Client: The target is an ABM domain-containing protein, with this sequence: MIAVIFEVQVAEGKTSEYLDIASELKPLLSDIDGFISIERFQSLTNDSKVLSLSFWRDEEAIQEWRNLESHRFAQLKGRSGVFESYRLRVGGVIRDYGMDIRSEAPKDSIDAHG

The starting minibinder is: GEEEEEERRERLIALFRRLRELFREFLESGDAEEFLRLFREAIREYGFSESMFSVFFAVVFEMMLLQ

Predicted structure:
Amino acid sequence: MIAVIFEVQVAEGKTSEYLDIASELKPLLSDIDGFISIERFQSLTNDSKVLSLSFWRDEEAIQEWRNLESHRFAQLKGRSGVFESYRLRVGGVIRDYGMDIRSEAPKDSIDAHG
Amino acid sequence: GEEEEEERRERLIALFRRLRELFREFLESGDAEEFLRLFREAIREYGFSESMFSVFFAVVFEMMLLQ
């Protein structure tokens, strides 16, 4: 399972609109083979910072669009005037467990909770 | 009411698909000025305010990076 962590600094005063539009478009992601889930969060210390956390079955599920290579994105940065900044991290999930999903819990956690 | 909200959502989905298409075309052409002009025009044509340009751009960009 792959976790994708996208951090973005949106235009001042536009965070609620960003989150609302992104939420309305969320169903478009459910049609992608290997998409699991997405949720977006607003930073408590920076009102214009949004965190988008998504989970994908494997790297192939996200590679379909990542083959859209282009130095073209650099041309937009100077023209768009929209992004203050962004950061993307892609990582493998080492363990996935919770109160109801226990198969990957550490052994001491399993022994304590059953 | 409820019919107006459904129509707005349908226009929003259609707008997003159009904007994603414009992004793909820009990646091939490299014409940033035409891309941004068409992007703003699409926002108006689908019944949204151009004041939303920054929001639509950021959402489309995120969704393309996720994929």

Consultant: Every structure and outcome here is a computed prediction, with no experimental measurement behind it.

Client: What does Phe61Ile do in the binder?

Consultant: It leaves predicted binding about the same. Phe61, on helix 3, sits among the target's aromatic Phe6, Phe73, Phe83 and Tyr86. Isoleucine reaches all but Phe83, which apparently suffices. The starting design remains the baseline, the best so far, on which each new candidate is built.

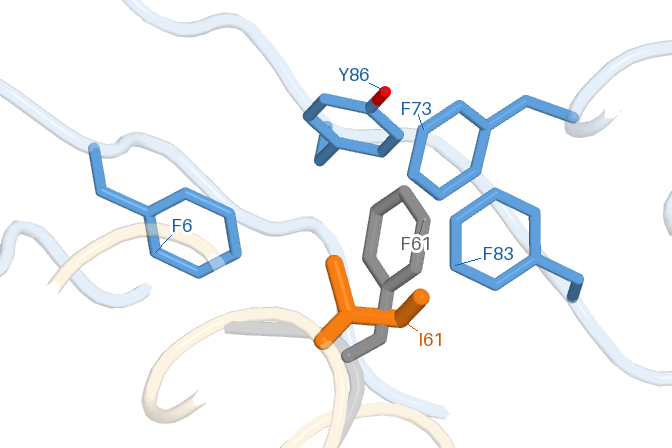
Phe61Ile beside target Phe6, Phe73, Phe83 and Tyr86, with the old side chain gray, the new one orange and target residues blue. Only one of the repeated predictions is pictured each time, with dashes for its possible hydrogen bonds; the text goes by what most predictions agree on, which may be fewer bonds.

Client: And Ser51Lys/Ala58Phe?

Consultant: Predicted binding is essentially unchanged, so neither helix 3 substitution is kept. Position 51 only grazes target Lys14 either way. Phenylalanine at 58 retains alanine's contacts with target Tyr18 and Phe83 and adds Val8 and Val82, but the extra contact brings this pair no advantage.

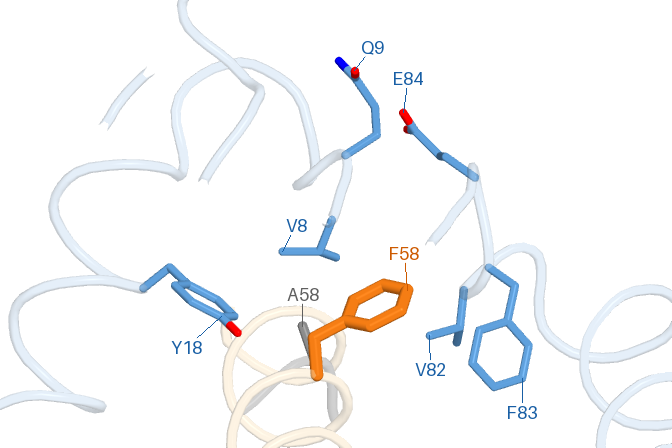
Ala58Phe with target Val8, Tyr18, Val82 and Phe83.

Client: How about Leu66Met?

Consultant: There is no real change in predicted binding. Near the end of helix 3, leucine touches target Val4 and Trp56, while methionine keeps Trp56 and trades Val4 for Leu29 and Ile38. This patch seems to accept either hydrophobic shape. Leu66 stays.

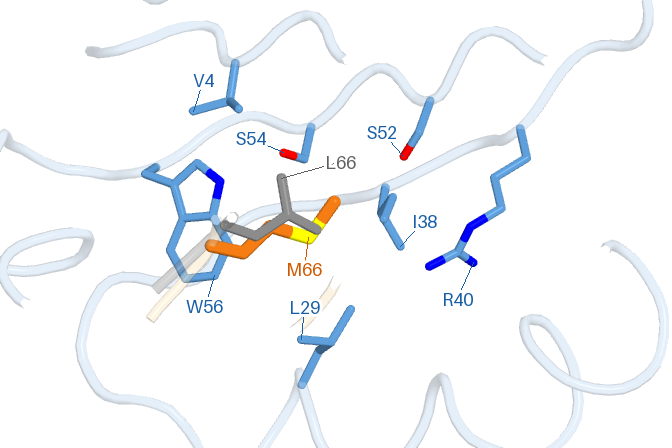
Leu66Met among target Val4, Leu29, Ile38 and Trp56.

Client: What comes of Phe26Tyr/Ser51Glu?

Consultant: This candidate is predicted to improve binding and becomes the baseline. On helix 1, Tyr26 still rests against target Arg72 and Leu76, and it adds a hydrogen bond to Arg72's backbone, as its hydroxyl allows. Glu51, like serine, hardly meets target Lys14. The new bond is a plausible explanation, but the substitutions arrive together, so neither can take sole credit.

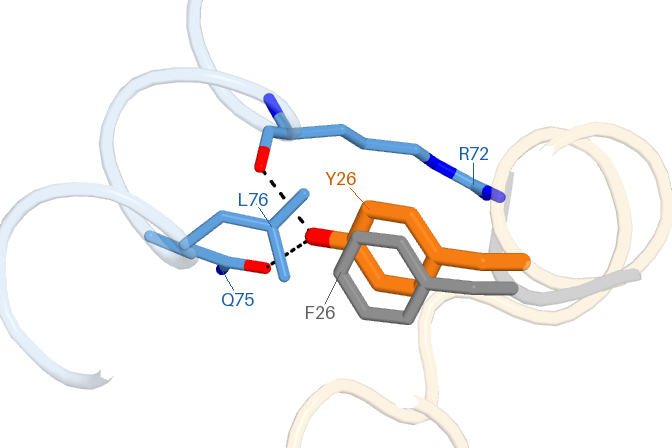
Phe26Tyr next to target Arg72, Gln75 and Leu76.

Client: What about its neighbor, Leu27Val?

Consultant: Binding is predicted to improve, and Val27 is carried forward. The backbone hydrogen bond to target Arg72 persists, and valine adds contacts with target Leu68 and Phe73. The shorter side chain may fit better beside Tyr26, though that is uncertain, since leucine makes those same contacts in the starting design.

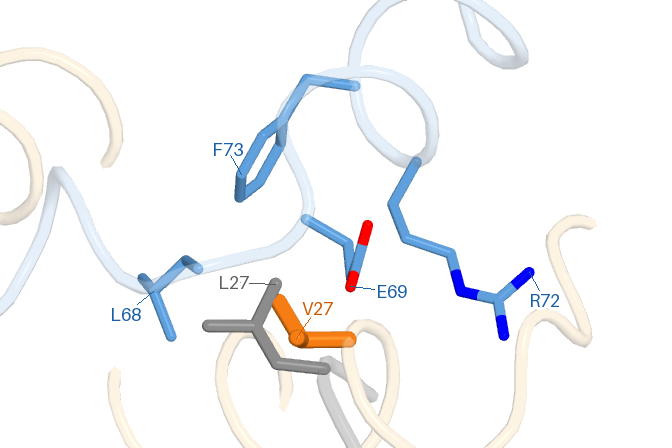
Leu27Val with target Leu68, Glu69, Arg72 and Phe73.

Client: How does Phe35Val fare?

Consultant: It is predicted to impair binding greatly. Phe35 reaches from helix 2 to target Leu76, whereas valine makes no lasting contact. Binder Arg40 also loses its hydrogen bond to the backbone of target Ser80, and binder Phe53 leaves target Gly81 and Val82. The large ring probably supports this whole region, and it stays.

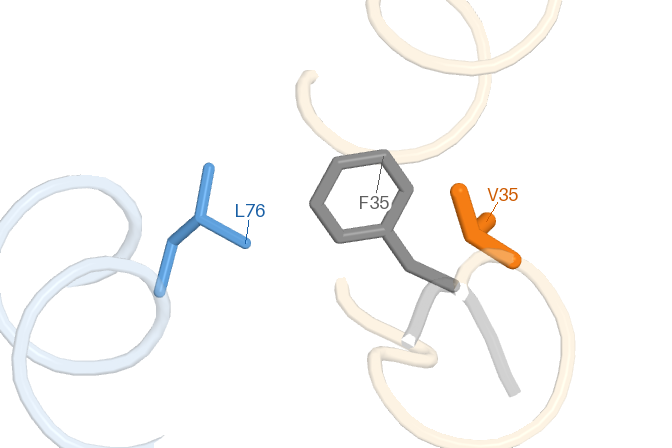
Phe35Val near target Leu76.

Client: And Glu33Tyr?

Consultant: That is predicted to impair binding, so the baseline stands. Both side chains at this helix 2 position merely brush target Arg79, so direct contacts explain little. Losing a negative charge near the arginine may matter, as may the loss of binder Arg40's bond to target Ser80.

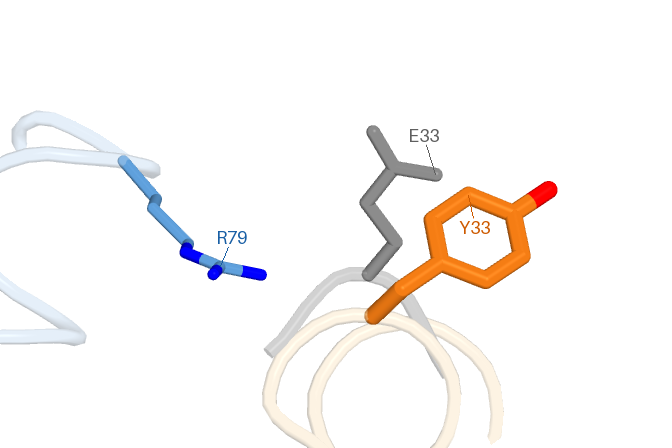
Glu33Tyr beside target Arg79.

Client: What happens with Met52Gly/Glu62Lys?

Consultant: The pair is predicted to impair binding severely and is dropped. The binder cannot be placed reliably, so only the old contacts offer clues. On helix 3, Met52 touches target Glu17, while Glu62 hydrogen-bonds to target Tyr18 and Ser52 and forms a salt bridge with target Arg40. Lysine could repel that arginine and glycine could loosen the helix, but their effects cannot be separated.

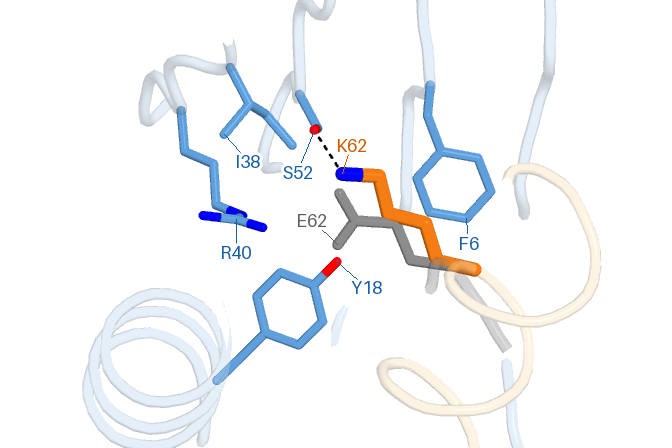
Glu62Lys with target Phe6, Tyr18, Arg40 and Ser52.

Client: What does Phe61Met do?

Consultant: Methionine is predicted to impair binding, so Phe61 remains. It meets the same target residues, Phe6, Phe73, Phe83 and Tyr86, so those contacts don't explain the result. Since isoleucine is tolerated on an earlier baseline, the cost may lie in methionine's flexibility more than in the missing ring.

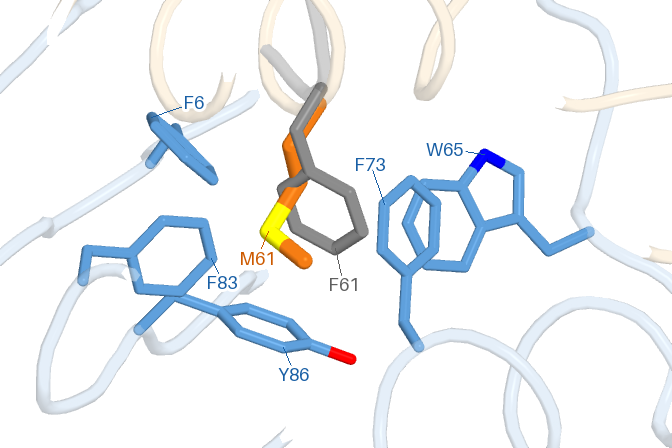
Phe61Met among target Phe6, Trp65, Phe73, Phe83 and Tyr86.

Client: And Glu62Val?

Consultant: It is predicted to impair binding sharply and is set aside. Valine touches target Phe6 and Tyr18 but cannot form the hydrogen bonds to Tyr18 and Ser52 or the salt bridge to target Arg40. As a lone substitution, it suggests that hydrophobic contact cannot replace this polar network.

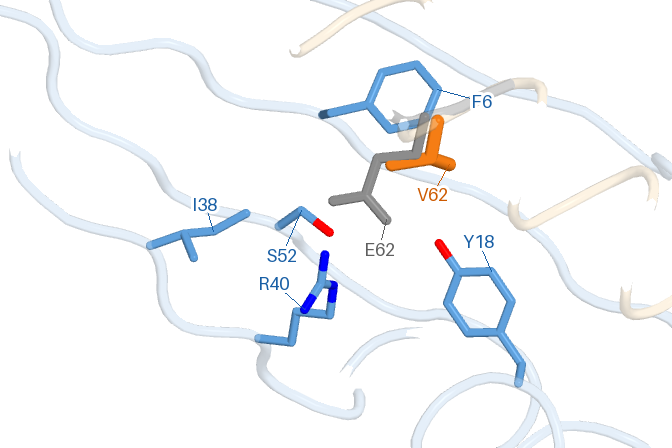
Glu62Val beside target Phe6, Tyr18, Arg40 and Ser52.

Client: How about Ser54Asp?

Consultant: Predicted binding holds about level, and serine stays. On helix 3, aspartate keeps the contact with target Gly81, reaches Ala11 and forms a salt bridge with Lys14. Meanwhile, target Glu24 swaps binder Arg8 for Arg9. The added bridge may only repay the cost of drawing charges out of water.

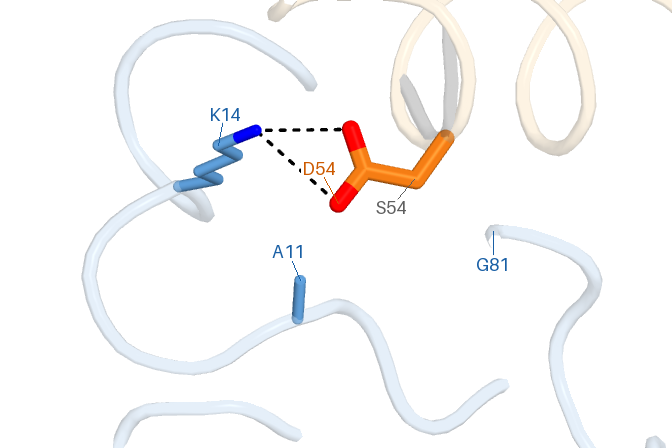
Ser54Asp with target Ala11, Lys14 and Gly81.

Client: What is the outcome for Leu65Ser?

Consultant: It is predicted to improve binding, making this candidate the baseline. Leucine, late in helix 3, contacts target Phe6, Trp65 and Leu88, while serine keeps only Trp65. Elsewhere, binder Tyr26 gains a hydrogen bond from its backbone to target Arg72, binder Glu33 forms a salt bridge with target Arg79, and binder Glu62 settles against target Ser52. Less bulk here may let the rest seat better.

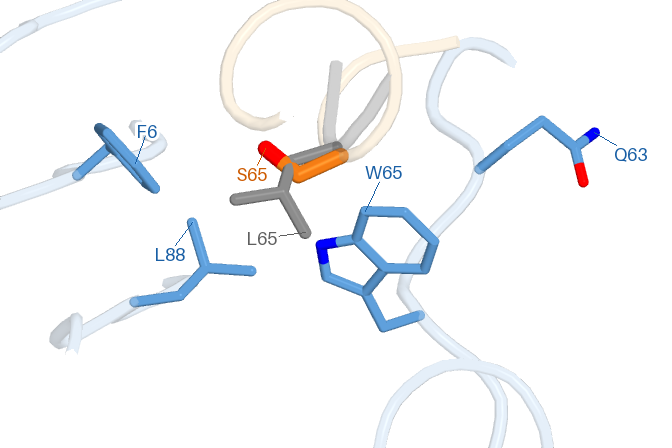
Leu65Ser near target Phe6, Gln63, Trp65 and Leu88.

Client: What about Ile13Asn?

Consultant: It is predicted to impair binding greatly, leaving no dependable binding pose, and is discarded. Ile13, on helix 1, only skims target Leu25 and Leu28, so its contacts don't account for so large an effect. It may help hold the binder's helices together, a job polar asparagine would do poorly.

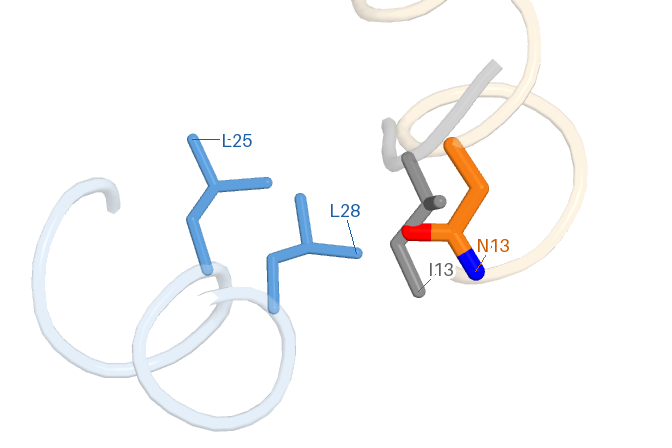
Ile13Asn laid onto the earlier design's pose, with target Leu25 and Leu28.

Client: And Ile13Glu/Val27Leu?

Consultant: Together they are predicted to impair binding severely, so the baseline holds. The binder adopts a different pose. Glu13 has no stable target partner, and position 27 leaves target Leu68, Glu69 and Arg72 for Asp31 and Glu64. Because Leu27 occupies the usual site in earlier designs, a polar residue at 13 is the likelier cause, although this pair doesn't isolate it.

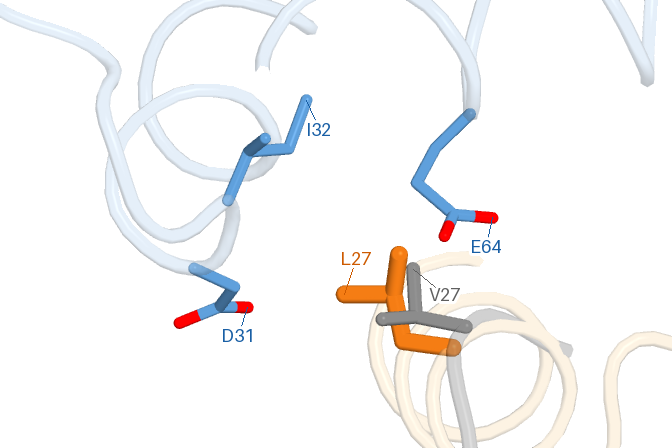
Val27Leu with target Asp31, Ile32 and Glu64, the old binder laid onto the new pose.

Client: How does Glu33Ala/Glu62Asp do?

Consultant: This candidate is predicted to impair binding by a wide margin and isn't kept. Alanine gives up the salt bridge to target Arg79. Asp62 preserves the bonds to target Tyr18, Ser52 and Arg40, but its shorter reach may shift the binder, whose helix 1 contacts rearrange. Either substitution, or both, could be responsible.

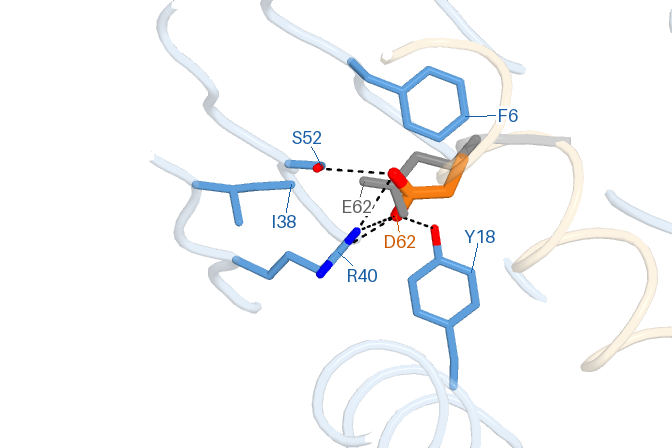
Glu62Asp among target Phe6, Tyr18, Arg40 and Ser52.

Client: What does Glu33Lys do alone?

Consultant: Lysine is predicted to impair binding, so Glu33 stays. The salt bridge to target Arg79 disappears, and binder Tyr26 loses hydrogen bonds, including one to target Gln75. Alongside the tyrosine and alanine candidates, this suggests a preference for negative charge at 33.

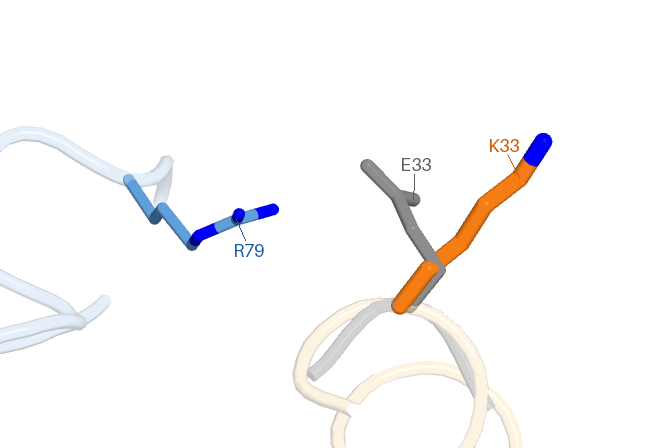
Glu33Lys next to target Arg79.

Client: And Phe61Asp?

Consultant: It is predicted to impair binding drastically and is rejected, with no trustworthy placement of the binder. In the baseline, Phe61 nestles among target Phe6, Trp65, Phe73, Phe83 and Tyr86. Burying a small, charged side chain among those rings is probably far costlier than burying isoleucine or methionine.

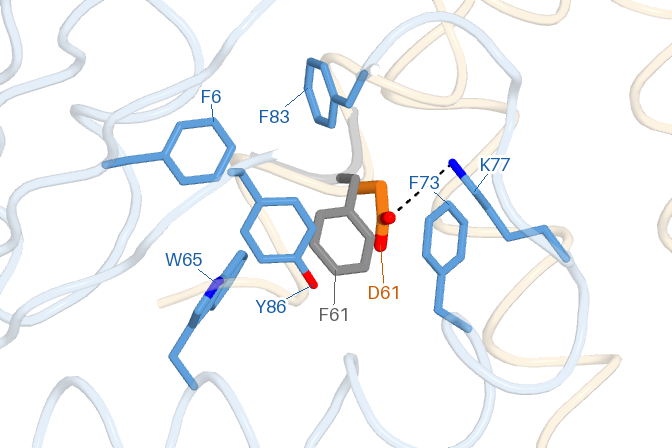
Phe61Asp with target Phe6, Trp65, Phe73, Phe83 and Tyr86.

Client: What happens with Tyr26Gly?

Consultant: Glycine is predicted to impair binding greatly, so Tyr26 remains. Tyrosine lies against target Arg72 and Leu76 and hydrogen-bonds with Arg72 and Gln75, whereas glycine manages only a faint touch on Leu76. The lost interactions probably explain this, perhaps compounded by glycine's tendency to destabilize helices.

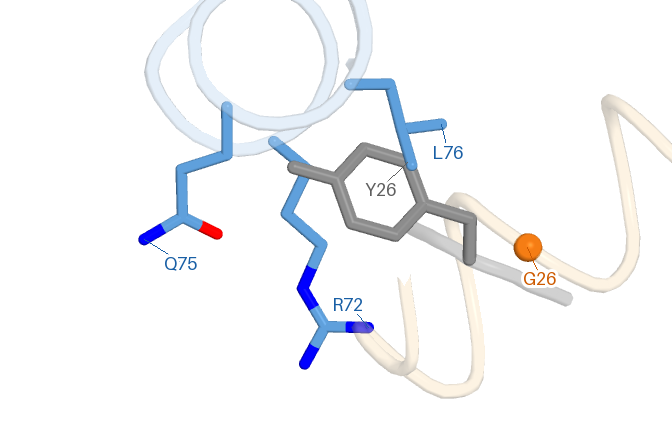
Tyr26Gly beside target Arg72, Gln75 and Leu76.

Client: How about Val27Glu/Glu62Ser?

Consultant: The combination is predicted to impair binding severely and is not adopted. Glu27 keeps the backbone bond to target Arg72 but exchanges valine's packing against Leu68, Glu69 and Arg72 for Phe73. Ser62 still hydrogen-bonds to target Tyr18 but loses target Ser52 and Arg40. That loss echoes Glu62Val, though the new charge at 27 may contribute too.

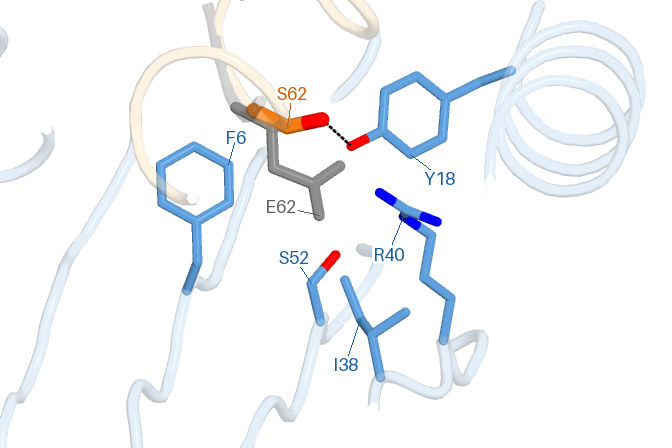
Glu62Ser near target Phe6, Tyr18, Arg40 and Ser52.

Client: Which design is best overall?

Consultant: The one carrying Phe26Tyr/Leu27Val/Ser51Glu/Leu65Ser, which together are predicted to improve binding greatly over the start. Its sequence is: GEEEEEERRERLIALFRRLRELFREYVESGDAEEFLRLFREAIREYGFSEEMFSVFFAVVFEMMSLQ

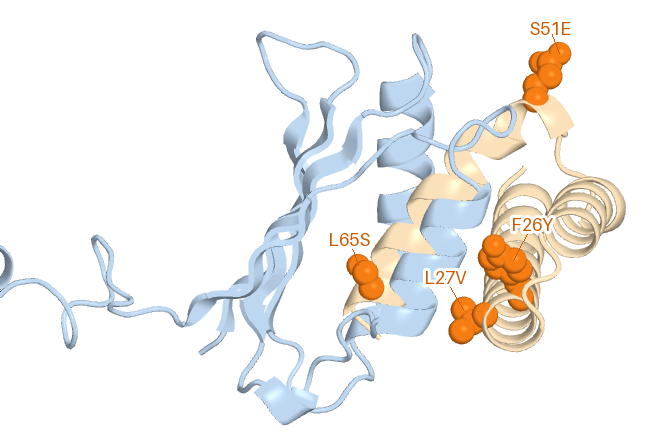
The whole final complex, with the target pale blue, the binder pale orange and side chains that differ from the start as orange spheres.

Client: So what does this target want from a binder?

Consultant: The predictions favor a largely hydrophobic helix 3 with one well-placed acid. Binder position 61 suits phenylalanine, or apparently isoleucine, in the target's aromatic cluster. Position 62 suits glutamate, which links target Tyr18, Ser52 and Arg40. Small, polar serine is preferred to leucine at 65, while 66 accepts leucine or methionine.

On the binder's other helices, they favor tyrosine at 26 and valine at 27 against the target helix bearing Arg72, bulky phenylalanine at 35 against target Leu76, and glutamate at 33 facing target Arg79. Binder Ile13 is best left hydrophobic despite its slight contact with the target.

They argue against aspartate or methionine at 61, polar residues at 13, shrinking 26 or 35, and replacing the glutamates at 33 and 62. Extra contacts alone, as at 54 and 58, are no assurance of better predicted binding.